Engineer: The site mixes greasy leucines and valines with arginines, a lysine and exposed backbone. How does a small helical binder cover the nonpolar parts while satisfying the polar ones? The target is the lasso peptide biosynthesis B2 protein from Isoptericola, or possibly one domain of it.

Target: MSGADVARRAARRLGRVPVALGAAGRVLAAEALLRTTRLPTMARLMGTPLASRDDAASAVAGPLDLSDAEARRMRAVGRVLRLSPFGSTCLRRALCAGHALRRRGPRLVVGVAKRDGVVSAHAWLVVDGVNLDPDGSVEFLPLSLGEGSVTA

Starting binder: DSDEEEMKKLIEKLSRKVDELLKMHKERKKKGKKMSKEEKKLIKEILEDLNELYKNFGLFPPNPEEFFEFLQ

Co-folded model of the target and the binder:
């Protein structure tokens, strides 16, 4: 193993520190907003406003083509949340992932279901018409307030 | 204990509102009508109850397919 190989590995590790610090900042920002504001405002401030019902219903399963930088941010969010004392809940994951992808115009969907007497809620993202959690979201009715534009 | 009882009461309140919303949605879908003012108000109330669950108890109700996914 050459000294150049060692230097490249060290540089890659140092490059991960800014991405991890960014993810930690997203997690802390989401937690602060969750404690100080309401869901619609929090989603908007994180850059992933709540989806309309039509946006949620028209989204399809499929691959979302992420740049290397976007993929690194998404992986870092996952790692930081798993280590977080706040927990890695679906809402926290969706808010932080949405902020990490905010330039793509993501929408946060919150849905509810009731099965065998048990109420459930779930949160996921829609980006570029793609449902990022198609298996986990299938039974949930999206909660949407913005649906006055639907005409038949 | 008292935190558990408060959480249970909030979940029960949320459950009743979800029942009502699902009923309104089903009937509105049959008739092809737009979302009513009452349905919009109920959605807002459900979102606030979910936010309270999250803020006070760190919980989002579990996905029924994976049984308490938020506990992972």
């Amino acid at each position: 193993m050459s000294g150049a190989d060692v230097a490249r590995r060290a540089a890659r590790r140092l490059g991960r520190v800014p991405v991890a610090l960014g993810a930690a900042g997203r997690v802390l920002a989401a937690e602060a907003l969750l404690r100080t504001t309401r869901l619609p405002t929090m989603a908007r401030l994180m850059g992933t406003p709540l989806a309309s019902r039509d946006d949620a219903a028209s989204a399809v399963a499929g691959p979302l083509d992420l740049s290397d930088a976007e993929a690194r941010r998404m992986r870092a969010v996952g790692r930081v949340l798993r280590l977080s004392p706040f927990g890695s809940t679906c809402l926290r994951r969706a808010l932080c992932a949405g902020h990490a992808l905010r330039r793509r115009g993501p929408r946060l969907v919150v849905g509810v279901a009731k099965r065998d007497g048990v109420v459930s809620a779930h949160a996921w993202l829609v980006v570029d018409g793609v449902n990022l959690d198609p298996d986990g979201s299938v039974e949930f009715l999206p909660l949407s307030l913005g649906e006055g534009s639907v005409t038949a | 204990d008292s935190d558990e009882e408060e959480m249970k009461k909030l979940i029960e309140k949320l459950s009743r509102k979800v029942d009502e919303l699902l009923k309104m949605h089903k009937e509105r879908k049959k008739k092809g009508k737009k979302m009513s003012k009452e349905e919009k108000k109920l959605i807002k109330e459900i979102l606030e109850d979910l936010n309270e669950l999250y803020k006070n108890f760190g919980l989002f109700p579990p996905n029924p397919e994976e049984f308490f996914e938020f506990l992972q």

Analyst: Initially, the binder's first helix lies against the target's V112, K114, V119 and L141, and its second reaches L34, R38, L91, L143 and L145. All structures and effects here come from computation, and none is confirmed by experiment.

Engineer: The first trial edits the binder's second helix. Does K55L tend to improve or spoil binding?

Analyst: It seems to do neither in the prediction. The lysine hydrogen-bonds to the target's T37 backbone, whereas leucine rests against L34 and R35. Nonpolar contact may offset the lost bond. The starting design remains the incumbent.

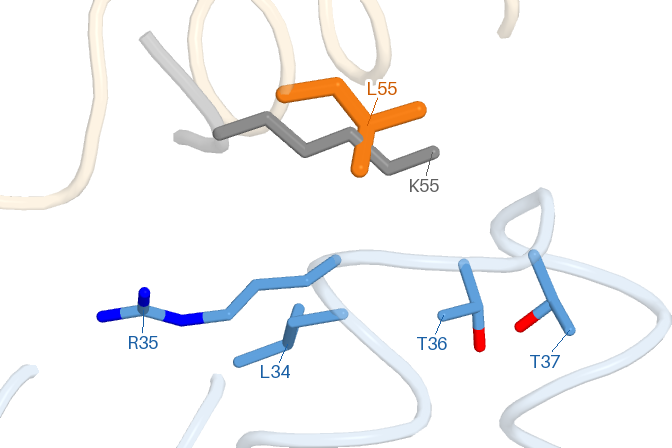
K55L beside target L34, R35, T36 and T37, with the old side chain gray, the new one orange and target residues blue. In every panel, a dashed line is a polar contact in that particular model; the discussion ignores those that don't recur across predictions.

Engineer: Characterise the effect of K55M+P64Y.

Analyst: Favourable: predicted binding improves, and both edits enter the incumbent. Methionine trades the T37 bond for contact with the target's T36. In the third helix, tyrosine reaches the target's V118 and S120, where proline has no steady partner. Extra buried surface may help, but the pose shifts and neither edit can be credited alone.

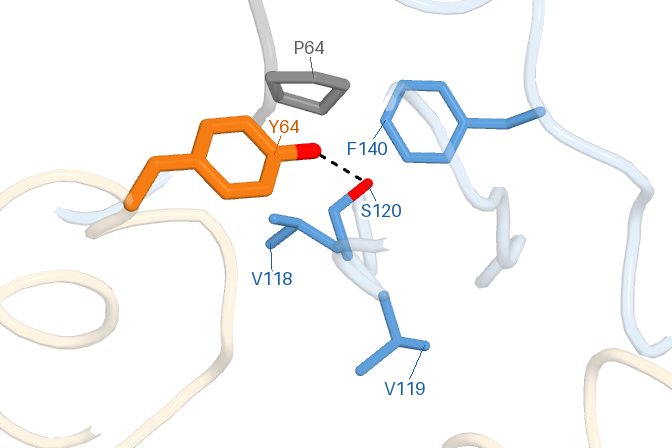
P64Y near target V118, V119, S120 and F140, with the old binder laid onto the new pose.

Engineer: After L47M, does binding go down?

Analyst: No, it is predicted to stay level, so leucine stays. This second-helix leucine touches the target's L143, and flexible methionine adds L39, L50, V110 and L145. Meanwhile the binder's K40 and K44 leave L145 and its Y64 leaves S120, perhaps cancelling the gain.

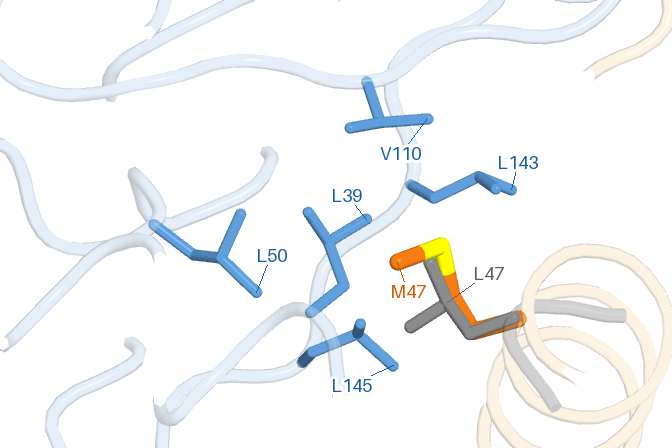
L47M among target L39, L50, V110, L143 and L145.

Engineer: Does L21W help or hurt?

Analyst: It tends to hurt modelled binding and is dropped. This first-helix leucine meets the target's L141, and tryptophan adds V112 and L143. The pose shifts, bringing the binder's F67 to target F140 and its F68 to R93. Despite the added contacts, the bulky ring may force a poorer overall fit.

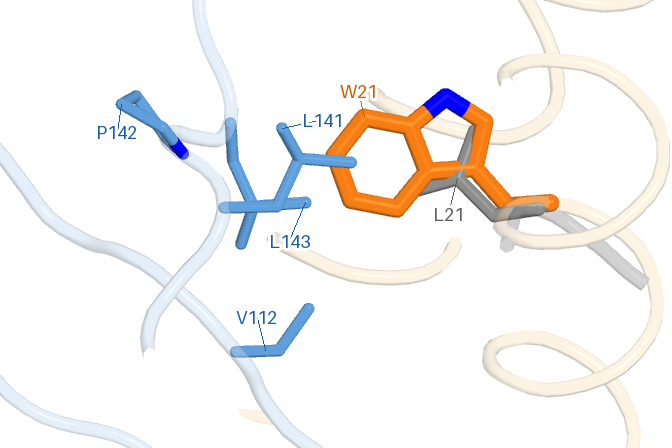
L21W beside target V112, L141, P142 and L143.

Engineer: How would you characterise V18K+P62E?

Analyst: Strongly unfavourable: predicted binding suffers badly, and the pair is discarded. In the incumbent, first-helix V18 nestles against the target's V112 and V119, and loop residue P62 touches its C90. The variant has no reliable placement, so its contacts cannot be read. Burying lysine between valines could be costly, though this trial cannot separate the edits.

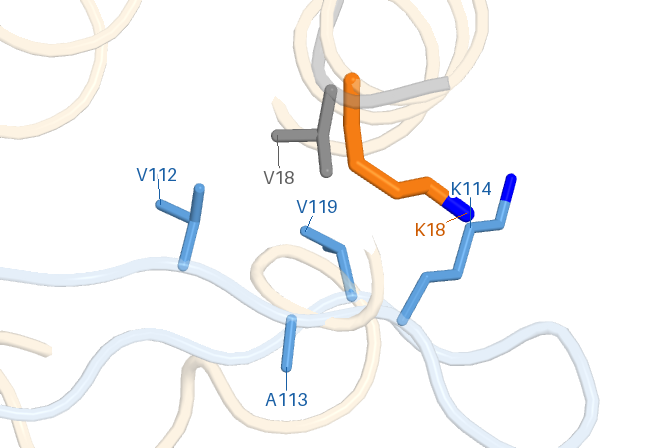
V18K near target V112, K114 and V119, with the variant laid onto the earlier design's pose.

Engineer: Does binding fall with P62E alone?

Analyst: No, it rises in the prediction, and P62E joins the incumbent. Glutamate keeps the target's C90 contact, adds T89 and hydrogen-bonds to the C90 backbone. The binder's F60 also reaches A123, while its Y64 leaves S120. C90 begins a helix, where free backbone NH groups often welcome a carboxylate. This points to V18K as the previous trial's problem.

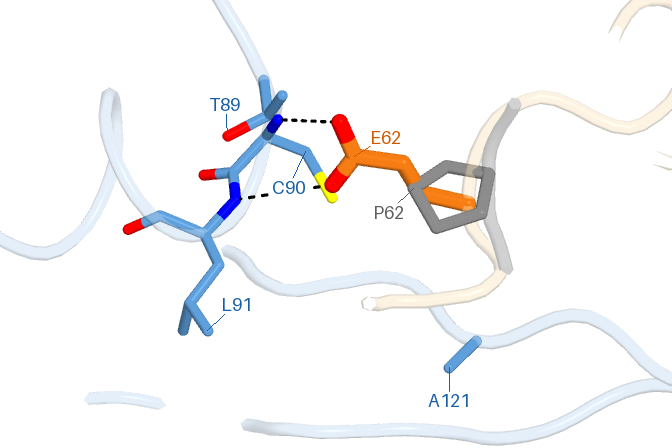
P62E beside target T89, C90, L91 and A121.

Engineer: Which way does E62R tend to move binding?

Analyst: It tends to spoil it, by prediction, so glutamate stays. Arginine loses the backbone bond and only grazes the target's C90 and A121 in a shifted pose. A positive hydrogen-bond donor is probably ill suited to the start of a helix.

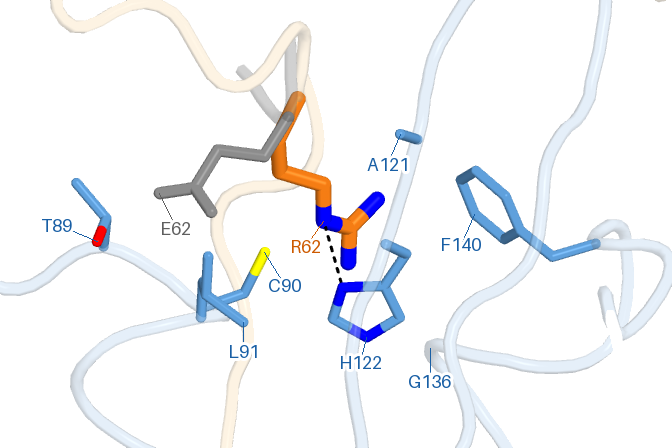
E62R near target T89, C90, A121 and H122.

Engineer: Characterise E62Q.

Analyst: Unfavourable: computed binding suffers, and the edit is dropped. Glutamine has nearly glutamate's shape, yet it loses the bond and merely brushes the target's C90, S120, A121 and H122. That suggests the negative charge itself matters.

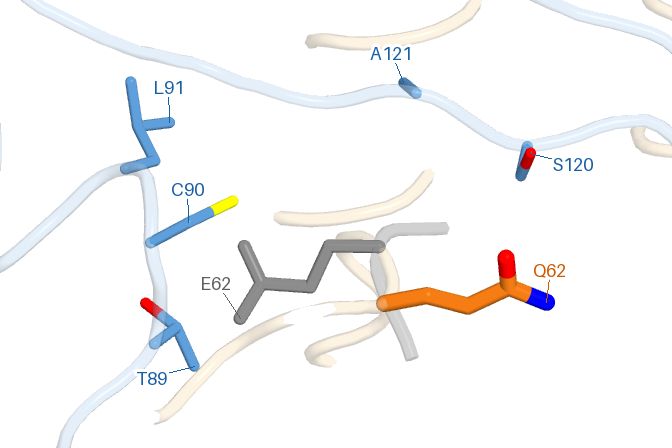
E62Q near target T89, C90, S120 and A121.

Engineer: Is binding lower after F60Y?

Analyst: Yes, it is predicted to drop sharply, so phenylalanine stays. This loop residue sits among the target's C90, L91, A121, H122 and A123, whereas tyrosine touches L91, V110 and A121. The pose shifts, the binder's E62 loses its backbone bond, and its S15 loses close contact with V119. The pocket apparently cannot accommodate the added hydroxyl.

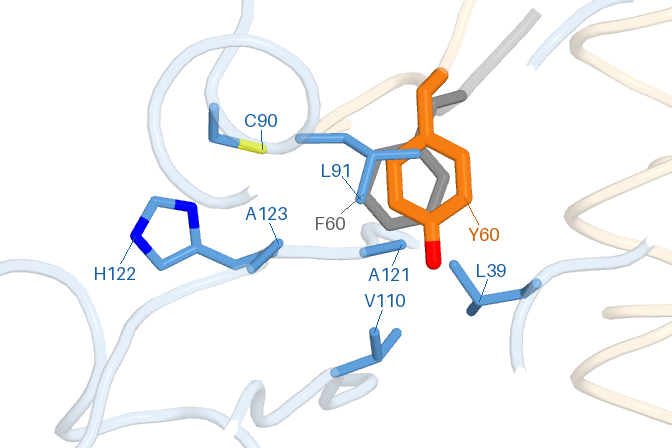
F60Y among target C90, L91, V110, A121, H122 and A123.

Engineer: Does K44A+E62V tend to improve or spoil things?

Analyst: It spoils predicted binding severely, and neither edit is kept. In the second helix, alanine scarcely reaches the target's L145, which lysine lies against. Valine gives up the C90 bond and only skims S120 and A121, while the binder's Y64 leaves R115. Losing glutamate plausibly contributes, but the shares are unknown.

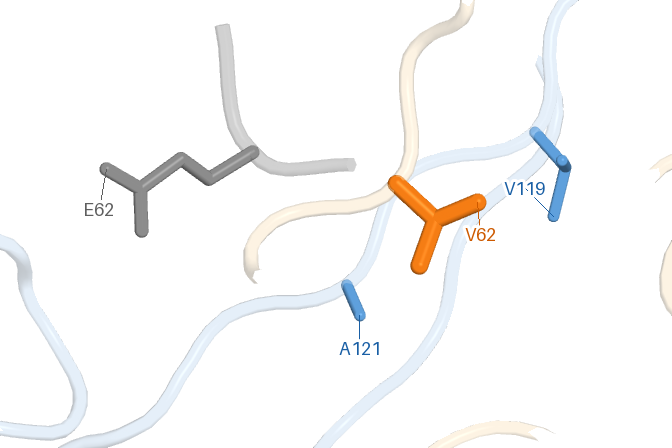
E62V near target V119 and A121, with the old binder laid onto the new pose.

Engineer: What is the effect of N51Y+E62I?

Analyst: Very unfavourable: modelled binding suffers greatly, and the incumbent stands. Second-helix N51 touches the target's R38 and hydrogen-bonds to its L39 backbone. Tyrosine may crowd that spot, and isoleucine's side chain cannot replace glutamate's bond. With no dependable pose for the variant, both explanations are conjecture.

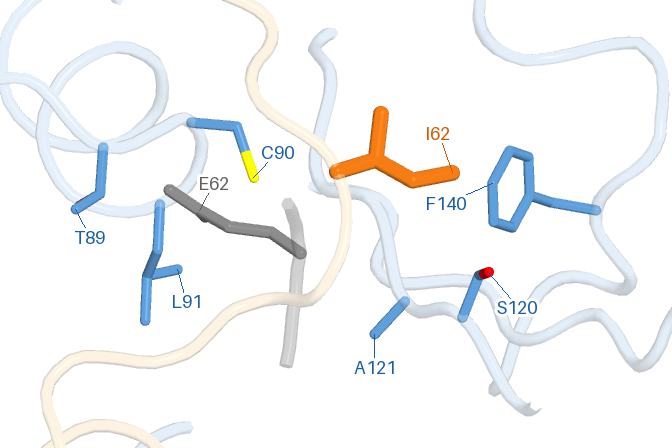
E62I near target T89, C90, L91 and A121.

Engineer: Does D19S bring binding down?

Analyst: No, it stays level in the prediction, and aspartate is retained. On the first helix, a salt bridge to the target's K114 becomes a hydrogen bond from serine, and the binder's F60 loses A123. A neutral polar partner seems sufficient here.

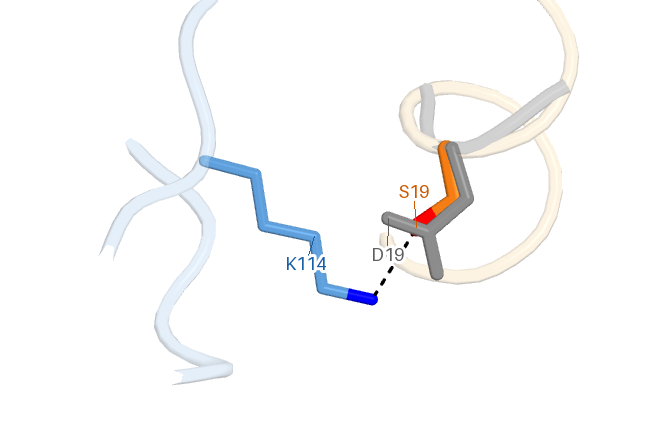
D19S beside target K114.

Engineer: Is N51L+P61N likely to improve or spoil binding?

Analyst: Neither, as modelled, so it is not adopted. Leucine swaps the L39 backbone bond for nonpolar contact with the target's L39 and M42. In the loop, asparagine loses proline's contact and backbone bond with target A121. The pose shifts: the binder's M35 reaches S144 and E147 and its E39 pairs with R53, while its S15, I46 and F60 each lose some contact. These changes may balance.

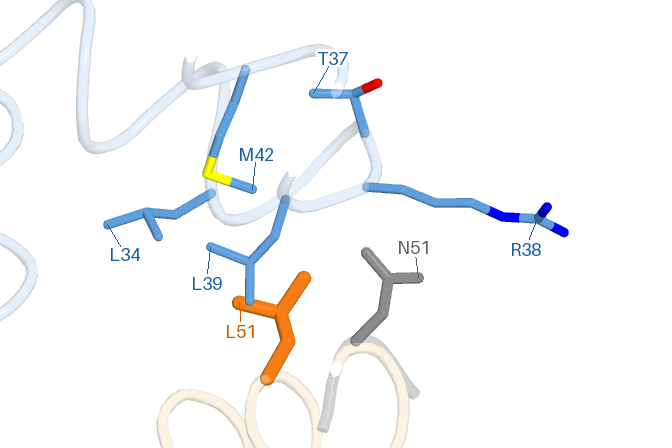
N51L near target R38, L39 and M42.

Engineer: Characterise N51S.

Analyst: Favourable: binding is expected to improve, and serine enters the incumbent. Like asparagine, it touches the target's R38 and bonds to the L39 backbone, so its own contacts do not explain the gain. Nearby, the binder's L47 reaches target L50 and its M55 reaches R38. The shorter side chain may let the helix settle closer.

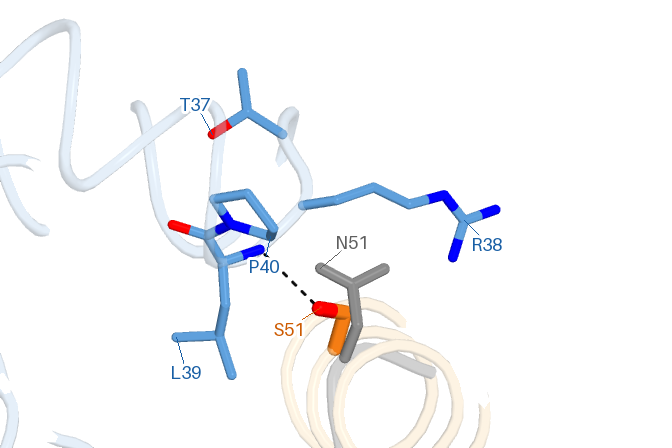
N51S beside target T37, R38, L39 and P40.

Engineer: After M35E+E48D, does binding decline?

Analyst: No, the prediction holds level, and the pair is left out. The binder's loop methionine touches target R53, and glutamate adds a salt bridge there and a bond to the G146 backbone. In the second helix, aspartate preserves the salt bridge to target R38 and bonds to it through backbone. The added polar contacts may only repay the cost of shedding water.

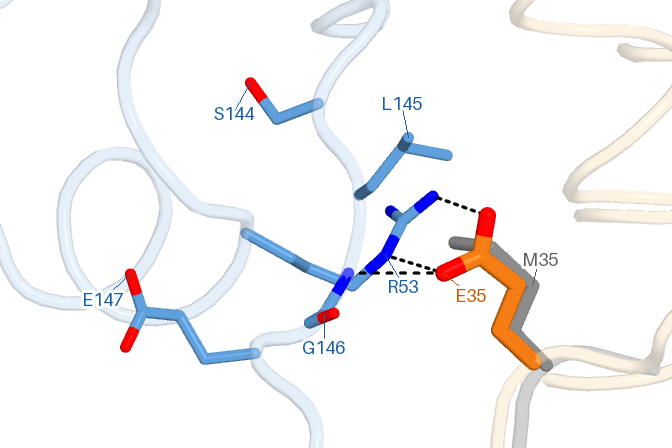
M35E near target R53, G146 and E147.

Engineer: Does P61G tend to help or harm?

Analyst: It seems to do neither to computed binding, so proline stays. Glycine loses the backbone bond to the target's A121 and sits only loosely by it and S120. The binder's L47 trades target L50 for V110, and its E48 and E62 lose some contact. The A121 bond appears dispensable, as with N51L+P61N.

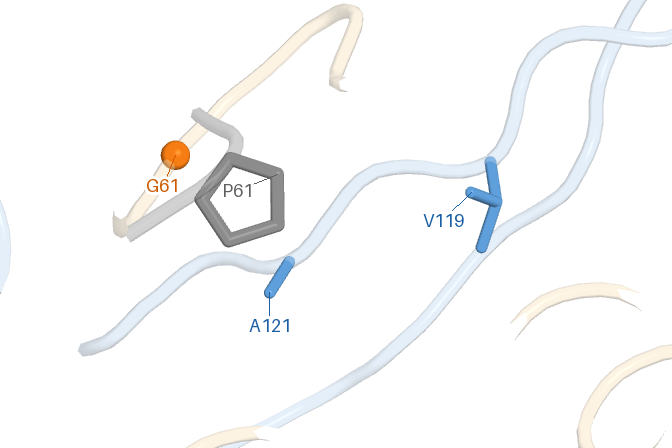
P61G near target V119 and A121.

Engineer: How do you characterise S51D+E62V?

Analyst: Strongly unfavourable: predicted binding suffers heavily, and both are rejected. Aspartate keeps the bond to the target's L39 backbone, but the binder's E48 loses its R38 salt bridge. Valine touches the target's C90, A121 and H122 without glutamate's bond. Every replacement of E62 accompanies a decline, though S51D may contribute here.

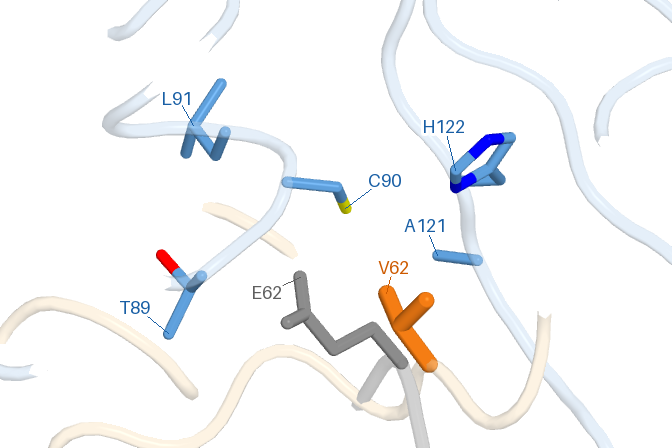
E62V near target T89, C90, A121 and H122.

Engineer: Does binding go down with E48D alone?

Analyst: No, it is predicted to stay level, and glutamate remains. The shorter acid lies less closely against the target's R38 but keeps the salt bridge. The binder's Y54 gains contact with R92, while its L47 leaves target L50. Either acid seems adequate.

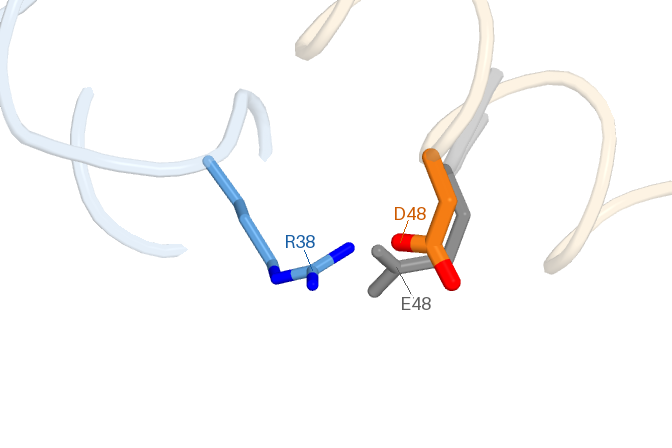
E48D beside target R38.

Engineer: Which design is best overall?

Analyst: The incumbent carrying N51S+K55M+P62E+P64Y. Its predicted binding is far better than the start's, and its interface is modelled with confidence.

Final binder: DSDEEEMKKLIEKLSRKVDELLKMHKERKKKGKKMSKEEKKLIKEILEDLSELYMNFGLFPENYEEFFEFLQ

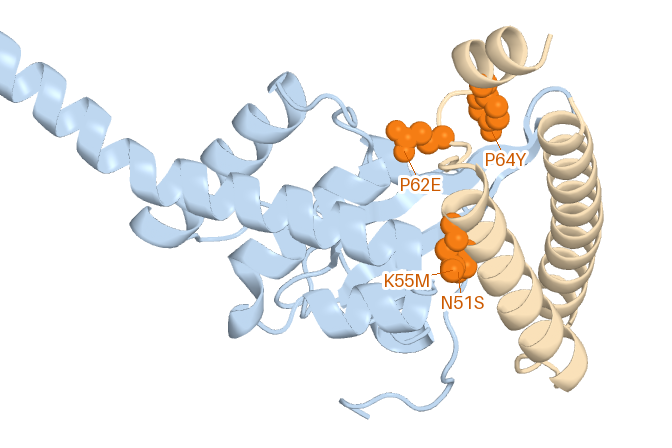
The whole final complex, with the target pale blue, the binder pale orange and side chains that differ from the start as orange spheres.

Engineer: What does this target want from a binder?

Analyst: The predictions favor a nonpolar core with precisely placed polar groups. The binder's F60 fills the pocket by target L91 and A121, its V18 covers V112 and V119, and its L21 meets L141. Binder I43, I46 and L47 cover L143, with methionine equally acceptable at 47. M55 and Y64 help as a pair, ending up by the target's T36 to R38 and by its R115 and V118, respectively.

Among polar groups, the predictions favor glutamate at binder position 62 for the target's C90 backbone, and a small serine at 51 for its L39 backbone. Either acid serves at 48, opposite R38, and aspartate or serine at 19, opposite K114. They disfavor tyrosine at 60, tryptophan at 21, replacing E62 and, by inference, lysine at 18. More contacts alone do not ensure better predicted binding.